Walking through a minibinder design for UDP-N-acetylmuramyl peptide synthase

The design starts as a helical minibinder of 73 residues, set against UDP-N-acetylmuramyl peptide synthase from Bifidobacterium.

Target: MSVVTEAVGRRMTLGDICSRYGFELVPQFAGSVTITSISSDIDSIMPGALFTPLQDVDAETLHIAHTRGAYAAIVPHTSEQVGRQAGYPVIIAQPTPEQIGALAASIAGEPSHALAVFAVGGQDGDEVQATAIRLATFLHMLGNPVGQVNAAGSSSLERQLNLSYPLDIYDIQHTMAVCAEDGAAAIIIALEPGTLADHALEGTSVDVAGSCDALTPTLLKTTLADWTQRYGLSLEGNNQMIYQRDAETDEIAAEAVDGSAGVGDASRLSLSIAMVMAAGVRKSNIRNALRVSSEMQ

Starting design: MTLEEEWDKEFRPLKNLILSLLSSNDFEGAKRLLDAGREKFGASDDPGIRELFARFEARFERLIEYRKREAER

Predicted starting complex, target first:
Amino acid sequence: MSVVTEAVGRRMTLGDICSRYGFELVPQFAGSVTITSISSDIDSIMPGALFTPLQDVDAETLHIAHTRGAYAAIVPHTSEQVGRQAGYPVIIAQPTPEQIGALAASIAGEPSHALAVFAVGGQDGDEVQATAIRLATFLHMLGNPVGQVNAAGSSSLERQLNLSYPLDIYDIQHTMAVCAEDGAAAIIIALEPGTLADHALEGTSVDVAGSCDALTPTLLKTTLADWTQRYGLSLEGNNQMIYQRDAETDEIAAEAVDGSAGVGDASRLSLSIAMVMAAGVRKSNIRNALRVSSEMQ
Amino acid sequence: MTLEEEWDKEFRPLKNLILSLLSSNDFEGAKRLLDAGREKFGASDDPGIRELFARFEARFERLIEYRKREAER
């Protein structure tokens, strides 16, 4: 007997969505309609899409979305009459960012479950971007295929991604799905406003978060609250920690960096080491890999 | 609790440890943990969990192949 493997992506019905979140479906008998993508951007609609404009919408916009392939739309209560007149299924709801994130992640196939997700943040966006690049380089030097989400340049392994920044919830889930499909083990996300729109990480589980800035215990709490509120940062389990460089990782980084390294490379490498150790890579393996890399120069 | 929430809570710590062992060149340790995961998630009564684990298992094999090719360069 042959085994037929169903498509890996999660097919969702309108009935499932509405039952999960308590949303109203119009007409109620449309519950078996399936969707395969989600978009708030009318120009990105693909056949099988759930259109989510996130604001009041007029009949012309709903018509164009349907013509471009939307099977359904979510409309707010303030556009309810327009939605009821659309001529195809609509969900009357005002989803929270958390609900949109969960839905987008489900449709994308939960790509953050397949990746080790690293997020680097800080007050200086340029430093965050440079540090995310350094962490990506370090993870690759350790033998990992990596993806990177960064306004300085996003990539999936060797492939450069042409993205429009800042990235929203849908962009992040799609990008992670691309990286996972390409075989990335890890993804590095630059946690700063040039790269990420508000709430962009809703529906994404982050394994390791790090800060370019020194954090006292008080600053750690307020920073974590800010990143949660602004970006939808969600850290795994009991690990409510933002990692930072310390004396040990500074020492390891200093041993690896020669005098020709650019300004700030030692501090960026030090944070990168701290974050990779937080992910469970042993210190001795890090030292050995850095020593071998230096000798091959 | 949804399938995604149960998978994330139960499997994510194991996934992260497997990936960290690969990064530490402990391929035997990573394989042992993958095998342990197969006993729990590959035999799950939930077909969604079985499929999610099978997808990760296929990715593990590609990760091993990637590291072999990079070592040859």

The structures and binding changes all come from a computational model assessing predicted interfaces, not from measurement. Residues numbered above 73 belong to the target, and lower numbers are the binder's unless labelled otherwise.

Helices 1 and 3 form the binding face. Along helix 1, W7 and D8 meet H113, R12 pairs with D207 and E236, and S23, S24 and D26 reach N144, N285 and R282. Helix 3 lays L63, Y66 and R67 along the loop from L142 to P145. Each mutant is made from, and compared with, the best design so far, called the working design.

Mutant 1. In S23N/S24D/A36E, S23 starts out hydrogen-bonded to N144, and S24 to N285 and the R282 backbone; A36, in helix 2, has no lasting contact. The combination is predicted to destabilize the complex greatly and is discarded. No reliable pose emerges, so the loss cannot be traced to any one replacement.

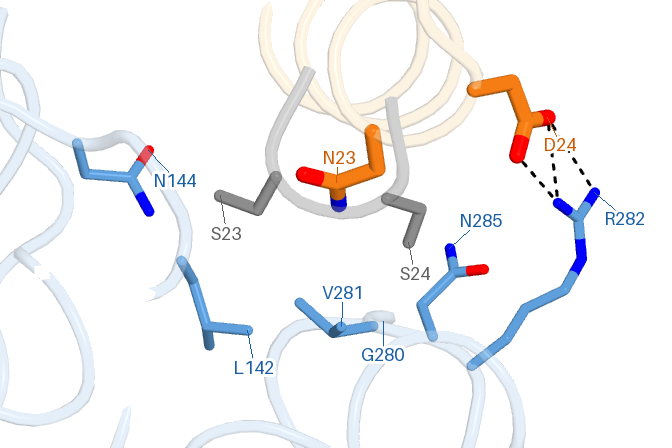
S23N/S24D near target N144, R282 and N285, with old side chains gray, new ones orange and target residues blue. These views use one predicted model apiece and draw its polar contacts as dashes; only those that persist from model to model count as bonds in the text.

Mutant 2. S23R/S24T changes the same serines, which link the end of helix 1 to N144, R282 and N285. Affinity is expected to fall sharply, and the starting design stays. The model cannot place this binder with confidence. A long arginine beside a branched threonine may fit poorly where small serines sat.

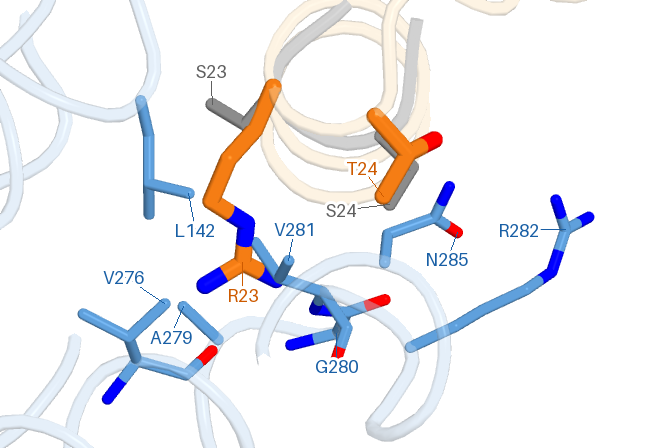
S23R/S24T overlaid on the earlier pose, near target V281, R282 and N285.

Mutant 3. S23R/S24T/R59Y also replaces R59 in helix 3, which hydrogen-bonds to the backbones of A114 and A184. Strong destabilization is predicted, and the mutant is dropped. Its pose is uncertain too. Tyrosine does not rescue the pair, but its own effect remains unknown.

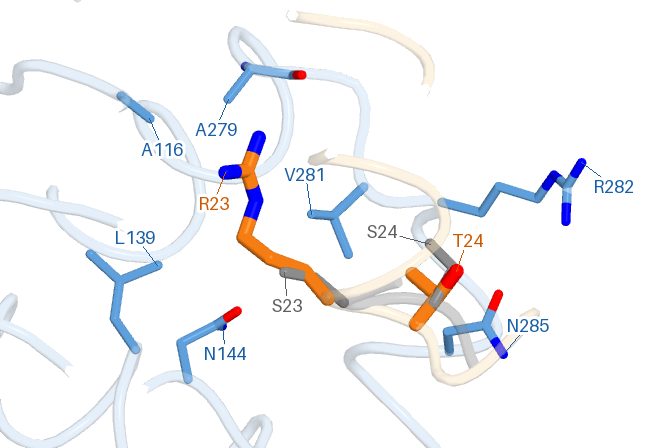
S23R/S24T overlaid on the earlier pose, near target N144, R282 and N285.

Mutant 4. D8R/R12V/S23V alters helix 1, where D8 hydrogen-bonds to H113, R12 forms salt bridges with D207 and E236, and S23 bonds to N144. It is expected to reduce affinity severely and is set aside. There is no dependable pose to inspect, though valine can supply neither arginine's charge nor serine's hydroxyl.

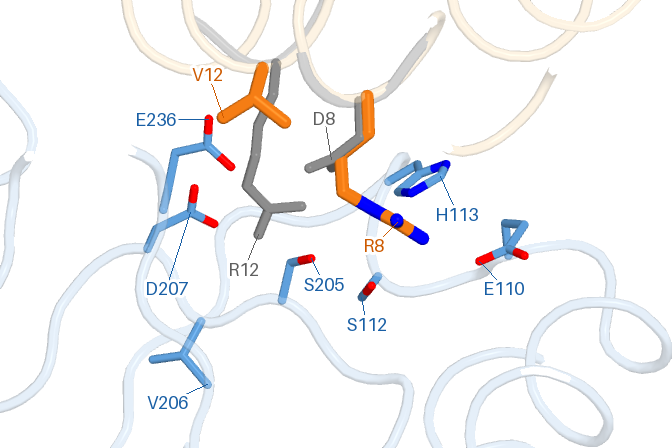
D8R/R12V overlaid on the earlier pose, near target H113, D207 and E236.

Mutant 5. F11Y/S23N/S24D changes F11, which has no steady contact, and the serines facing N144, R282 and N285. This set is predicted to stabilize the complex and becomes the working design. The pose shifts: Y11 rests on H113 and hydrogen-bonds to S205, D24 forms a salt bridge with R282, and N23 brushes V281 and N285. The new hydroxyl and charge pair plausibly help. Mutant 1 shares S23N/S24D, so that pair's value apparently depends on what accompanies it.

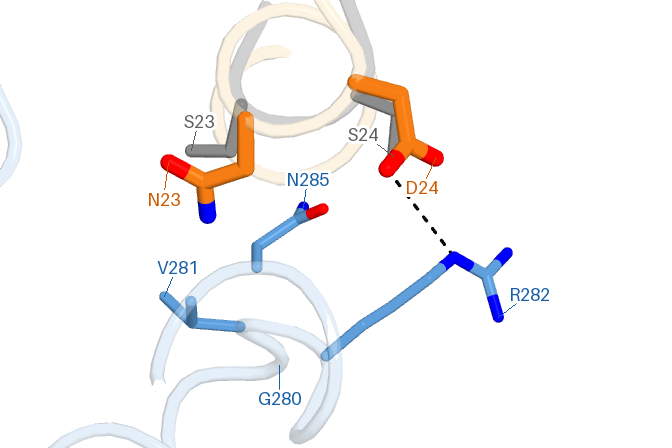
S23N/S24D near target V281, R282 and N285, with the old binder overlaid on the new pose.

Mutant 6. K15E/D24T changes two charged residues of helix 1. K15 pairs with D207 and bonds to the S112 and L115 backbones, while D24 pairs with R282. A large drop in affinity is expected, so mutant 5 remains the working design. No trustworthy pose is found. Glutamate would probably repel D207 and cannot donate hydrogen bonds to backbone carbonyls, and threonine gives up the salt bridge.

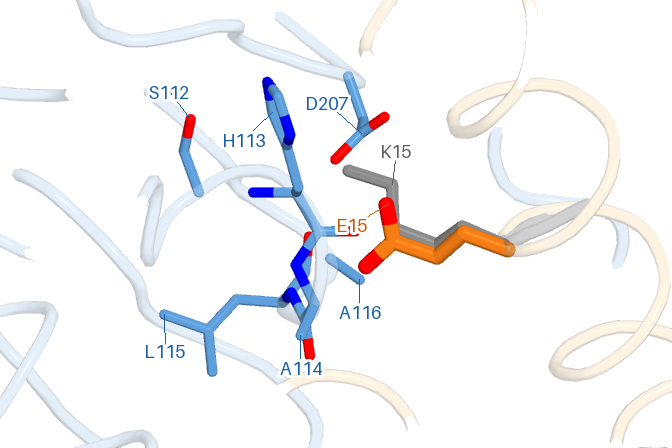
K15E overlaid on the earlier pose, near target S112, L115 and D207.

Mutant 7. Before N23I/D24Y/E51D, N23 grazes V281 and N285, D24 pairs with R282, and E51 in helix 3 barely reaches target R11. The replacements are predicted to destabilize the complex heavily and are not kept. With placement uncertain, one can only suspect that bulky, uncharged groups suit the polar R282 and N285 site poorly.

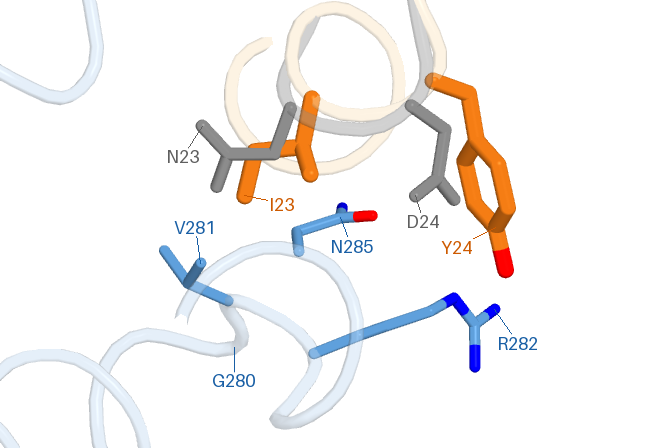
N23I/D24Y overlaid on the earlier pose, near target V281, R282 and N285.

Mutant 8. E4R/L19I/L52Q involves E4, now without a stable contact, L19, which skims A116, and L52, which lies against E110. Expected affinity is much reduced, and the working design is unchanged. The model settles on no pose, and the sparse earlier contacts do not explain so large a loss.

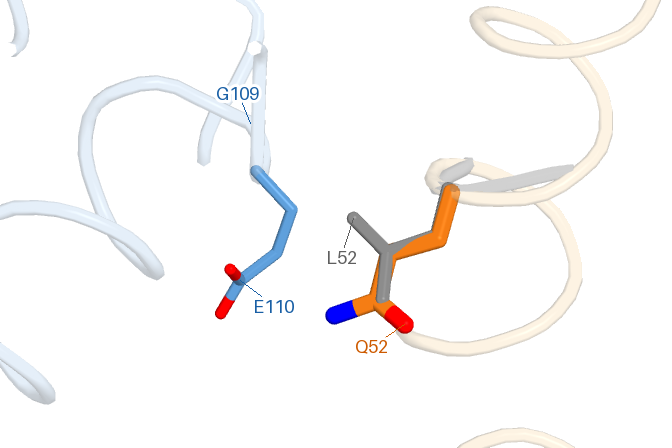
L52Q overlaid on the earlier pose, near target G109 and E110.

Mutant 9. F56L/F60T/R62D lies in helix 3, where F56 packs against H113, F60 against A114, and R62 hydrogen-bonds to the E181 backbone. It is predicted to destabilize the complex and goes no further. None of the new residues holds a contact, and in the shifted pose Y11 loses its bond to S205. The shorter side chains probably fail to reach, and aspartate may be unwelcome near E181.

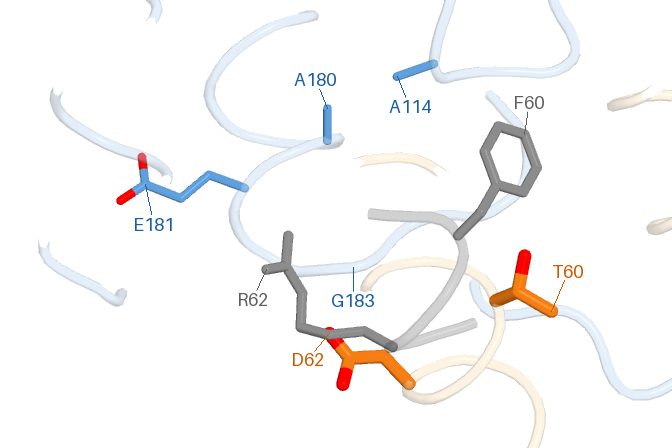
F60T/R62D near target A114, A180 and E181.

Mutant 10. Y11N/K15G replaces Y11, which contacts H113 and S205, and K15, which spans S112 to L115 and pairs with D207. The pair is expected to reduce affinity drastically and is rejected. No credible pose results. Removing the ring and the charged amine likely strips this patch of its anchors, and glycine may loosen the helix.

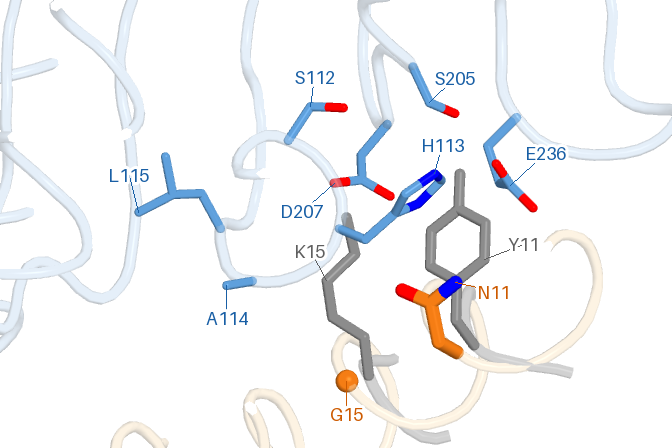
Y11N/K15G near target H113, L115, S205 and D207.

Mutant 11. In D8E/K31E/R59H, neither D8 nor K31 has a steady contact, while R59 lies on P111, A114 and A180 and pairs with E181. The prediction is a more stable complex, making this the working design. H59 packs against A114, A180 and G183 and hydrogen-bonds to the A114, A180 and A184 backbones. E8 only grazes H113, and E31 makes no lasting contact. A compact polar ring seems suited to this alanine-lined spot, though its contribution is not isolated.

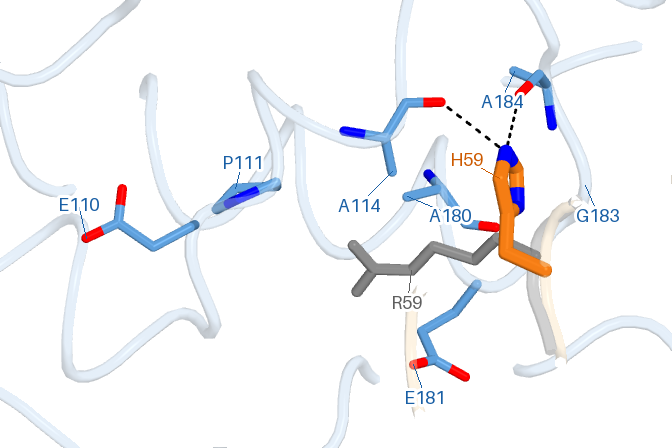
R59H near target A114, A180, G183 and A184.

Mutant 12. N16L replaces a helix 1 asparagine that only lightly touches D207. It is expected to enhance affinity and is carried forward. L16 has no steady contact here, although K15 gains packing on A114, E51 on target R10, and R55 on G109. The benefit may be indirect, since leucine favors a helix more than asparagine does.

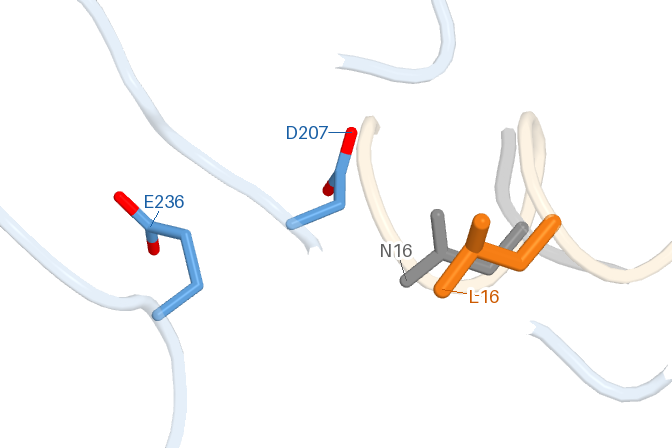
N16L near target D207 and E236.

Mutant 13. E51A/R55Y/H59A changes helix 3, where E51 pairs with target R10, R55 contacts target G9 and G109, and H59 bonds to the A180 and A184 backbones. The complex is predicted to be far less stable, so mutant 12 stays. Y55 packs against target V4, T5, V8 and A114, but both alanines barely reach the surface. The added packing apparently cannot offset the lost salt bridge and hydrogen bonds.

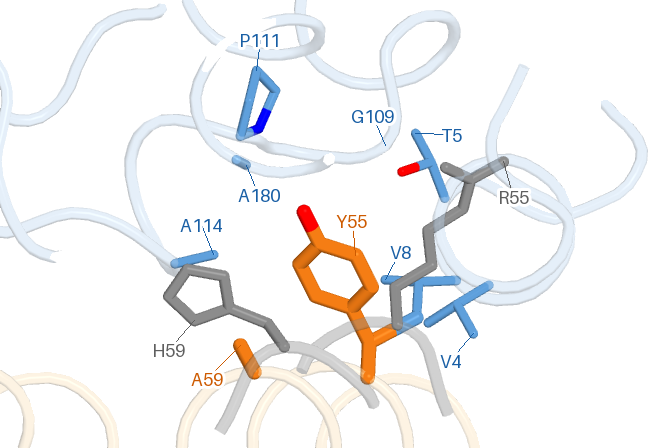
R55Y/H59A near target V4, V8, A114 and A180.

Mutant 14. R12H/G48Y/Y66V replaces R12, paired with D207, G48, which grazes target R10, and Y66, which rests on P145. Reduced affinity is expected, and the mutant is left behind. H12 hydrogen-bonds to D207 without a salt bridge, Y48 contacts target R10 and E110, and V66 loses touch with P145. E51 also loses its salt bridge and R67 its hold on G143; these losses probably outweigh the gains.

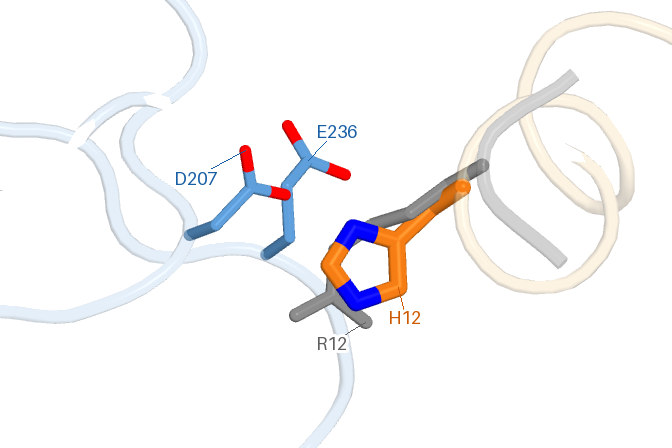
R12H near target D207 and E236.

Mutant 15. E8D/F60K restores aspartate where E8 grazes H113 and replaces F60, which packs against A114. It is predicted to stabilize the complex and becomes the working design. D8 still barely touches H113, while K60 hydrogen-bonds to the A114 backbone. Elsewhere W7 gains packing on H113, and N23 engages V281 and N285. Lysine may reach a backbone carbonyl that mutant 9's short threonine cannot, though neither is tested alone.

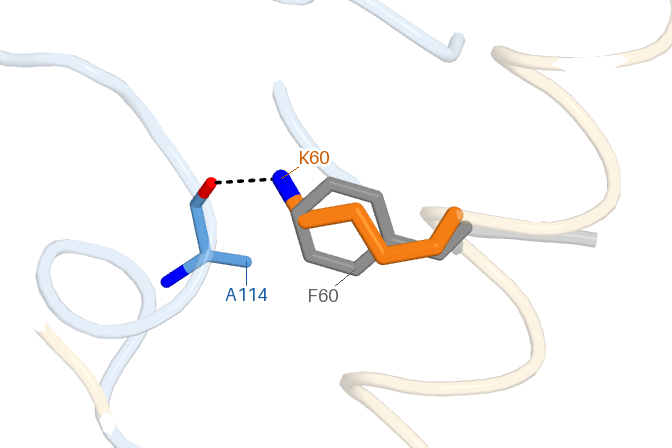
F60K beside target A114.

Mutant 16. In N23S/L52F, the outgoing N23 contacts N144, V281 and N285, and L52 packs against G109 and E110. Affinity is expected to drop steeply, and the working design stands. S23 keeps N144 and V281 but not N285, F52 barely meets E110, and F56 and R67 lose contacts too. The larger ring may unsettle helix 3, but either replacement could be responsible.

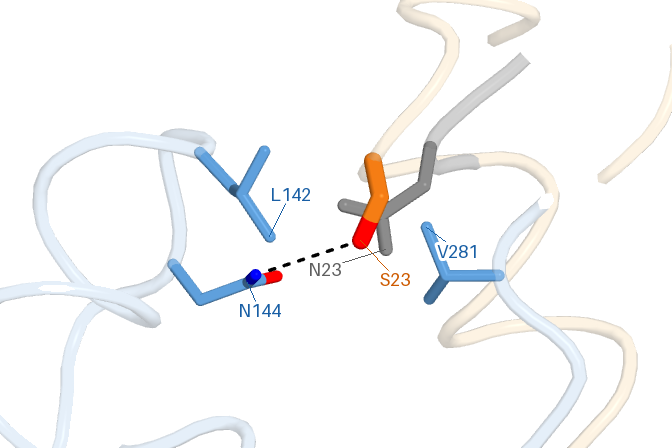
N23S near target L142, N144 and V281.

The best design overall is mutant 15, which carries F11Y/N16L/S23N/S24D/K31E/R59H/F60K relative to the start. Its interface is modelled with confidence, and it is expected to enhance affinity greatly over the starting design.

Final design: MTLEEEWDKEYRPLKLLILSLLNDNDFEGAERLLDAGREKFGASDDPGIRELFARFEAHKERLIEYRKREAER

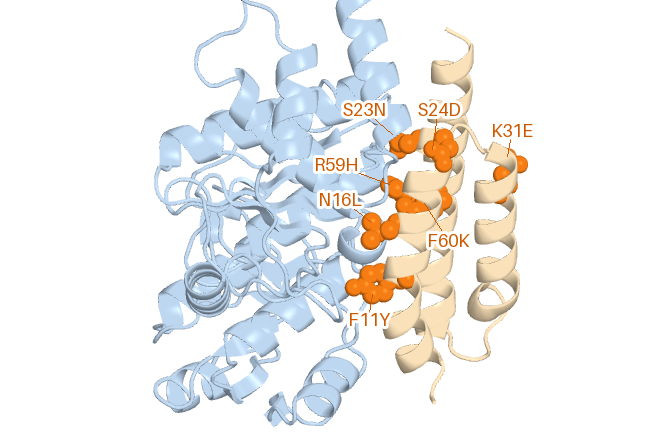
The final complex, with the target pale blue, the binder pale orange and side chains that differ from the start as orange spheres.

On helix 1, the predictions favor aromatic W7 and Y11 against H113, with the tyrosine hydroxyl reaching S205, and positive R12 and K15 beside D207. They favor leucine over asparagine at 16, the only replacement tested alone, which packs against D207 in the final model. The helix ends with polar N23 near N144 and N285 and acidic D24 facing R282.

On helix 3, they favor acidic E51 opposite target R10, leucine at 52 against G109 and E110, and aromatic F56 and Y66 on H113 and P145, with L63 also covering P145. H59, K60, R62 and R67 supply hydrogen bonds to exposed target backbone at A184, A114, E181 and the L142 loop.

The predictions disfavor removing or reversing the charges paired with D207, R282 and target R10, placing bulky or branched residues at 23 and 24, and shortening helix 3 side chains until they lose reach. These cautions come from combined replacements, so they describe patches more reliably than single positions.